Client: The target is a resolvase/invertase-type recombinase catalytic domain-containing protein from Eubacteriales.

Target sequence: MKMKRRIGIYHYQYYRGACKLCYRHFIQEMVESYEKCHEVAEEIYGKENCEFLHYTDFGQYDSENTDRPSFRRIMEAIEKKELDVVMCYGLNNITINEELLIKFYKYVRSQGMEFLTADHGRDAMKYIDIYIEKNNL

Starting minibinder: MKKTLRLKKNGMHLTIEQDGDNLYISLETTSTKPKSKEVADVITEGLEIFDADPSEELDVTIPN

Consultant: Every structure and change in binding here is a prediction, not a measurement.

Client: The binder's loop residue Thr30 grazes target Phe52. Does predicted binding get worse or better with Thr30Met?

Consultant: Most likely neither. Methionine finds no lasting contact, which may explain why. Elsewhere, binder Leu23 meets target Tyr15, while binder Ile43 leaves target Phe58.

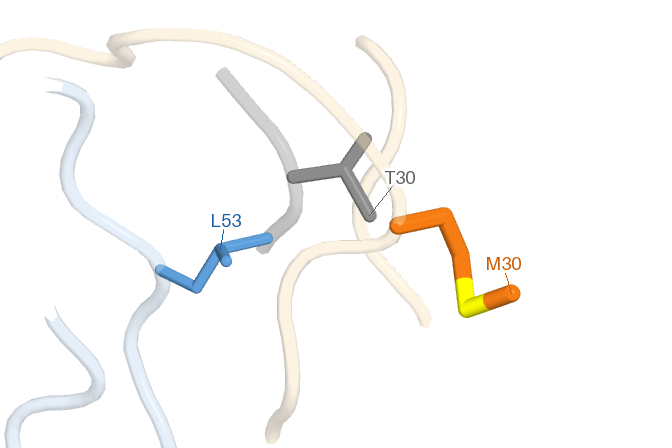
Thr30Met near target Leu53, with the old side chain gray, the new one orange and target residues blue. In every panel, a dashed line is a polar contact in that particular model; the description keeps to bonds found in a majority of the models.

Client: Thr32, in the same loop, brushes target Glu51 and Phe52. Is binding preserved in the Thr32Leu mutant?

Consultant: Yes, it is predicted to be essentially preserved. Leucine rests against Glu51, but a charged neighbour probably offers a hydrophobic side chain little.

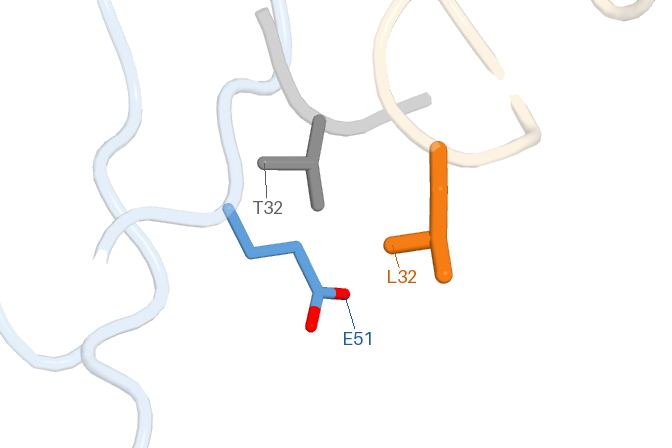
Thr32Leu beside target Glu51, with the old binder overlaid on the new pose.

Client: Following Thr32Ile instead, how does the binder compare with the parent sequence?

Consultant: It is expected to bind comparably. Isoleucine only skims target Phe52. Neither hydrophobic replacement helps, suggesting there is little to bury here.

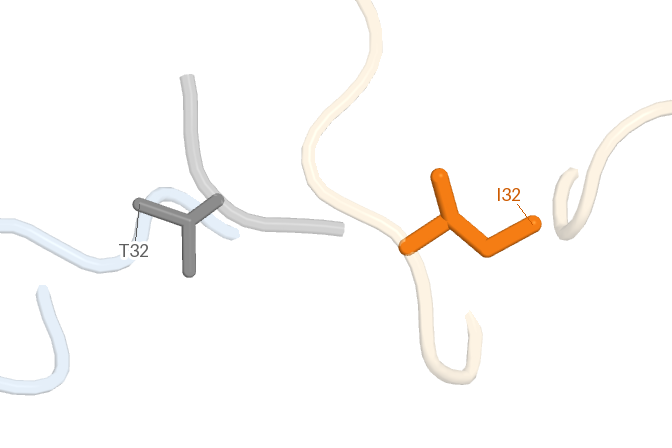
Thr32Ile, with the old binder overlaid on the new pose.

Client: Val39, in the binder's helix, sits against target Met30. Is the Val39Trp mutant a weaker or stronger partner?

Consultant: Apparently neither, as modelled. Tryptophan trades Met30 for target Val31, Tyr34, His38 and His54. Binder Ser36 leaves Val31 and hydrogen-bonds to target Glu35. The gains and losses may cancel.

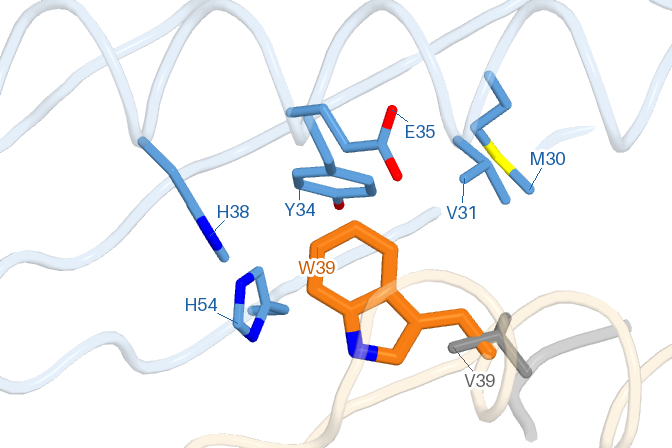
Val39Trp among target Met30, Val31, Tyr34, Glu35, His38 and His54.

Client: Asn22, on the binder's third strand, touches and hydrogen-bonds to target Gln60. Is the binder worse after Asn22Leu?

Consultant: No, predicted binding is about the same. Leucine touches Gln60 without the hydrogen bond, so that bond seems dispensable. Binder Thr32 also meets target Leu53, while binder Ile43 loses target Phe58.

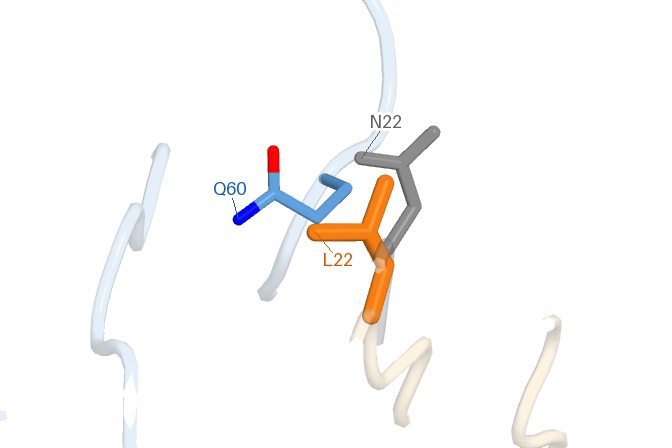
Asn22Leu beside target Gln60.

Client: Tyr24, on that strand, lies against target Gln60 and Tyr61. How does Tyr24Phe affect recognition?

Consultant: Computed recognition looks essentially the same. Phenylalanine keeps both contacts, suggesting the ring suffices without its hydroxyl. Binder Asn22 loses its hydrogen bond to Gln60.

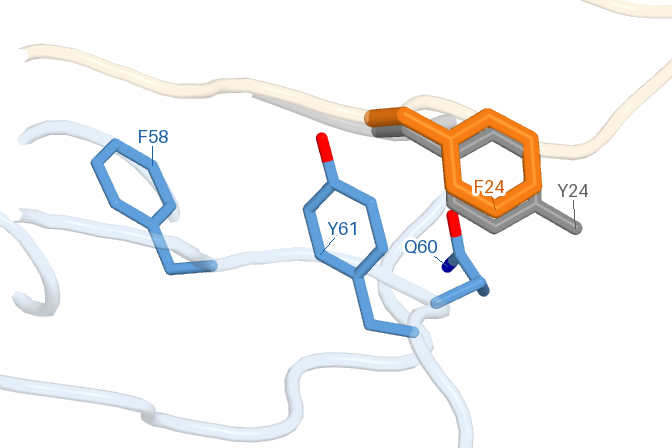
Tyr24Phe with target Phe58, Gln60 and Tyr61.

Client: The binder's helical Ser36 contacts target Val31. Does binding get worse or better with Ser36Phe?

Consultant: Most likely neither, by the prediction. Phenylalanine keeps Val31 and adds target Tyr34, Glu35 and His38. The contacts don't explain why this wider reach brings no benefit.

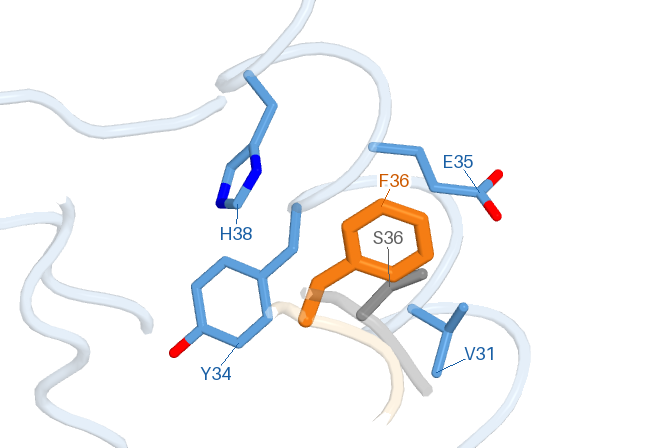
Ser36Phe with target Val31, Tyr34, Glu35 and His38, the old binder overlaid on the new pose.

Client: The binder's loop residue Lys33 leans on target His38. Is binding preserved with Lys33Tyr?

Consultant: Yes, essentially preserved in the model. Tyrosine contacts target Glu51 instead, perhaps an even exchange. Binder Asn22 again loses its hydrogen bond to target Gln60.

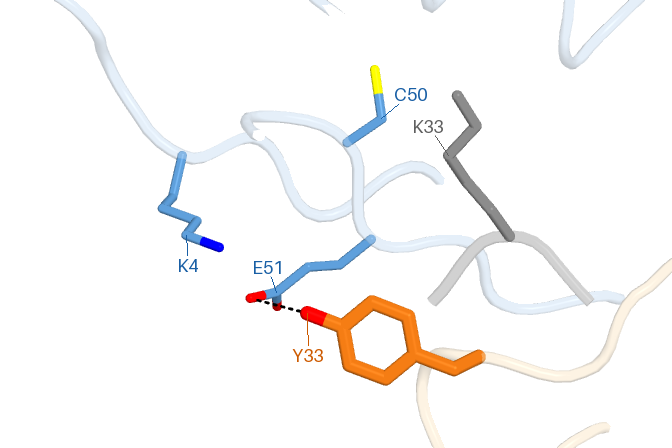
Lys33Tyr with target Lys4, Cys50 and Glu51, the old binder overlaid on the new pose.

Client: Glu28, on the binder's third strand, lies against target Arg73 and forms a salt bridge with it. How does Glu28Leu compare with the parent sequence?

Consultant: It is predicted to bind comparably. Leucine cannot pair charges, but it contacts Arg73 and target Tyr55, so packing may substitute for the salt bridge.

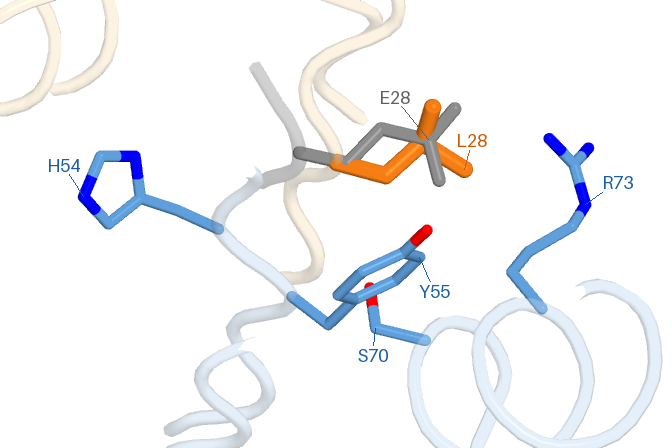
Glu28Leu with target His54, Tyr55, Ser70 and Arg73.

Client: Asp21, in a binder loop, just reaches target Gln60. Is the Asp21Glu mutant a weaker or stronger partner?

Consultant: Apparently neither, as computed. Glutamate keeps the charge and the marginal contact, so probably too little changes. Elsewhere, binder Ser36 gains a hydrogen bond to target Glu35. The parent sequence is still the starting design.

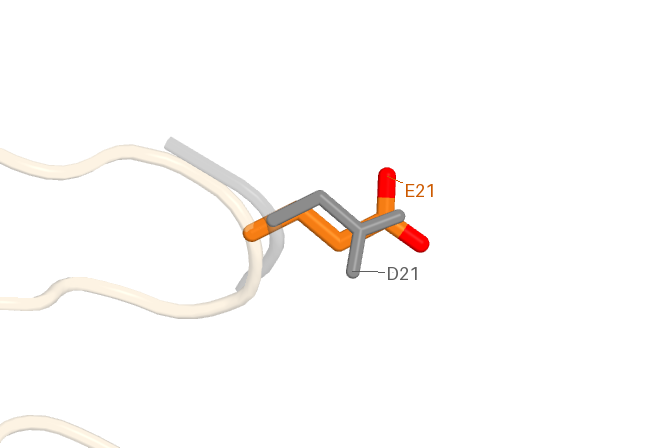
Close-up of the binder's Asp21Glu edit.

Client: The binder's helical Thr44 grazes target Arg24. Is the binder worse after Thr44Ile?

Consultant: No, it is predicted to bind better, and this becomes the parent sequence. Isoleucine lightly touches Tyr23, Arg24 and Ile27 on a target helix, whose nonpolar surfaces may suit it better than threonine's hydroxyl. Binder Ser36 also hydrogen-bonds to target Glu35, while binder Ile43 loses target Phe58.

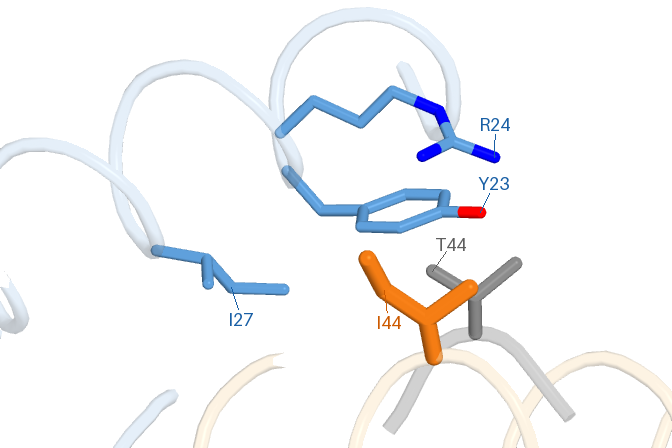
Thr44Ile with target Tyr23, Arg24 and Ile27.

Client: Next door, binder Ile43 nestles against target Ile27 and Met30. What does Ile43Arg do to recognition?

Consultant: Predicted recognition suffers greatly, so Ile43 stays. No reliable bound arrangement emerges, leaving arginine's contacts unknown. Pushing a long, charged side chain into a hydrophobic patch is probably very costly.

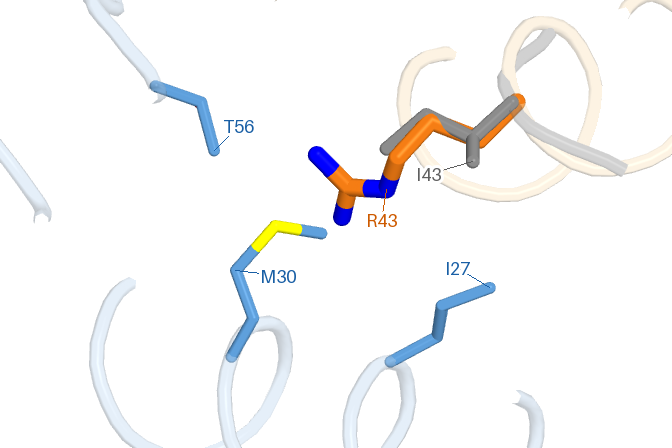
Ile43Arg overlaid on the parent's pose, with target Ile27, Met30 and Thr56.

Client: Glu48, further along the binder's helix, brushes target Arg24. Does binding get worse or better with Glu48Trp?

Consultant: Worse, the prediction suggests, so Glu48 stays. Tryptophan finds no stable contact, although binder Ile43 regains target Phe58. Removing the negative charge likely costs an attraction to Arg24, which can act even without close packing.

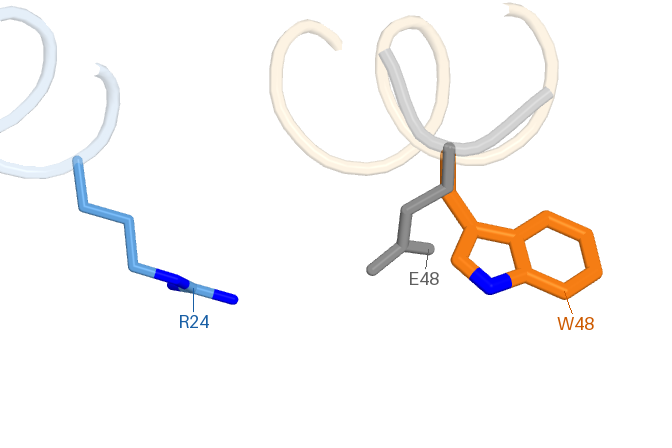
Glu48Trp near target Arg24.

Client: The binder's helical Leu47 rests on target Tyr23. Is binding preserved in the Leu47Val mutant?

Consultant: Yes, modelled binding is essentially preserved. Valine still reaches Tyr23, so a smaller hydrophobic side chain seems adequate. Binder Asn22 loses its hydrogen bond to target Gln60. The parent sequence keeps leucine.

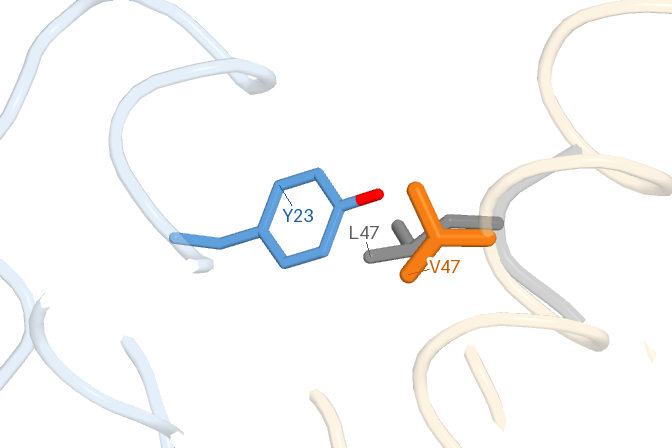
Leu47Val beside target Tyr23.

Client: The binder's helical Ala40 lightly touches target Ile27, Met30 and Val31. Following Ala40Gly, how does the binder compare with the parent sequence?

Consultant: It is predicted to bind far better, and the edit is carried forward. Glycine skims the same residues. Binder Ser36 exchanges its hydrogen bond to target Glu35 for contact with target Tyr34, and binder Val39 leaves Met30. Glycine usually destabilises helices, but removing the methyl group may let this one settle more comfortably against the target. The contacts alone don't explain so large a gain.

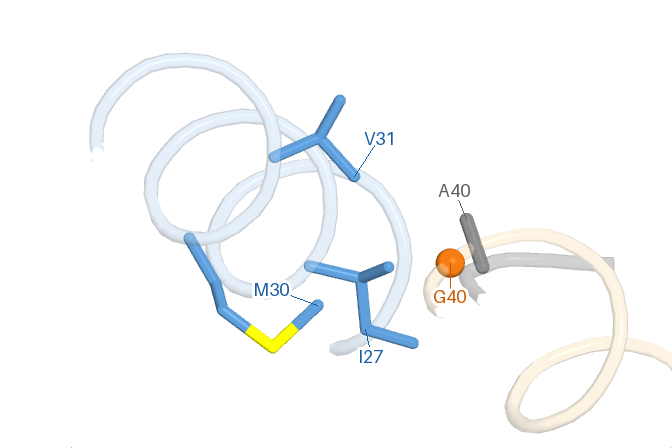
Ala40Gly with target Ile27, Met30 and Val31.

Client: Pro34, in the loop before the binder's helix, grazes target His54. Is the Pro34Val mutant a weaker or stronger partner?

Consultant: Stronger, it appears from the prediction, so the edit is kept. Valine also only grazes His54, while contacts of binder Leu23 with target Tyr23 and binder Ile44 with target Arg24 disappear. That doesn't account for the gain; perhaps releasing proline's backbone constraint helps the loop position the helix.

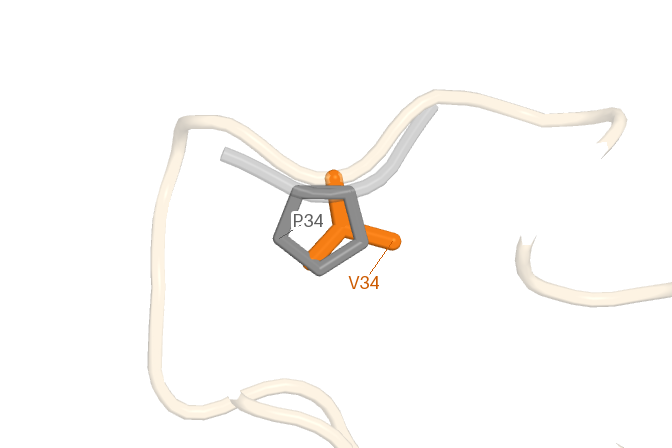
Close-up of the binder's Pro34Val edit.

Client: Which design is best overall?

Consultant: The one combining Thr44Ile, Ala40Gly and Pro34Val. It has a confidently modelled interface and is predicted to bind far better than the start.

Its sequence: MKKTLRLKKNGMHLTIEQDGDNLYISLETTSTKVKSKEVGDVIIEGLEIFDADPSEELDVTIPN

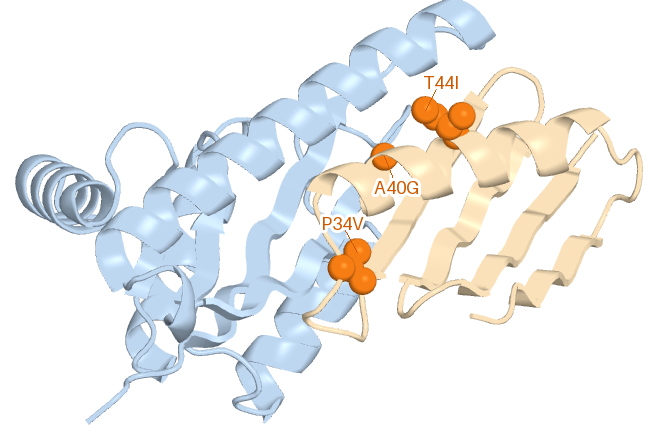
The whole complex, target pale blue and binder pale orange, with Pro34Val, Ala40Gly and Thr44Ile as orange spheres.

Client: What does this target want from a binder?

Consultant: The predictions favor a paired strand beside a closely fitting helix. Binder Leu23, Ile25, Leu27 and Thr29 form backbone hydrogen bonds with target Gln60, Phe58, Thr56 and His54, respectively, while the binder's small, polar Ser26 hydrogen-bonds to target Asp57 and Tyr61. No mutant tests those five binder positions. Nearby there is latitude: asparagine or leucine serves at binder position 22, tyrosine or phenylalanine at 24, and glutamate or leucine at 28.

On the binder's helix, they favor hydrophobic Ile43 against target Ile27 and Met30, Ile44 against target Ile27, and leucine or valine at 47 against target Tyr23. They also favor tiny glycine at 40, valine over proline at loop position 34, and acidic Glu48, which forms a salt bridge with target Arg24 in the best design.

They argue against arginine at binder position 43, tryptophan at 48, and even alanine's extra methyl group at 40. The larger or more hydrophobic side chains tried at 30, 32, 33, 36 and 39 bring no predicted gain, even when they touch more of the target.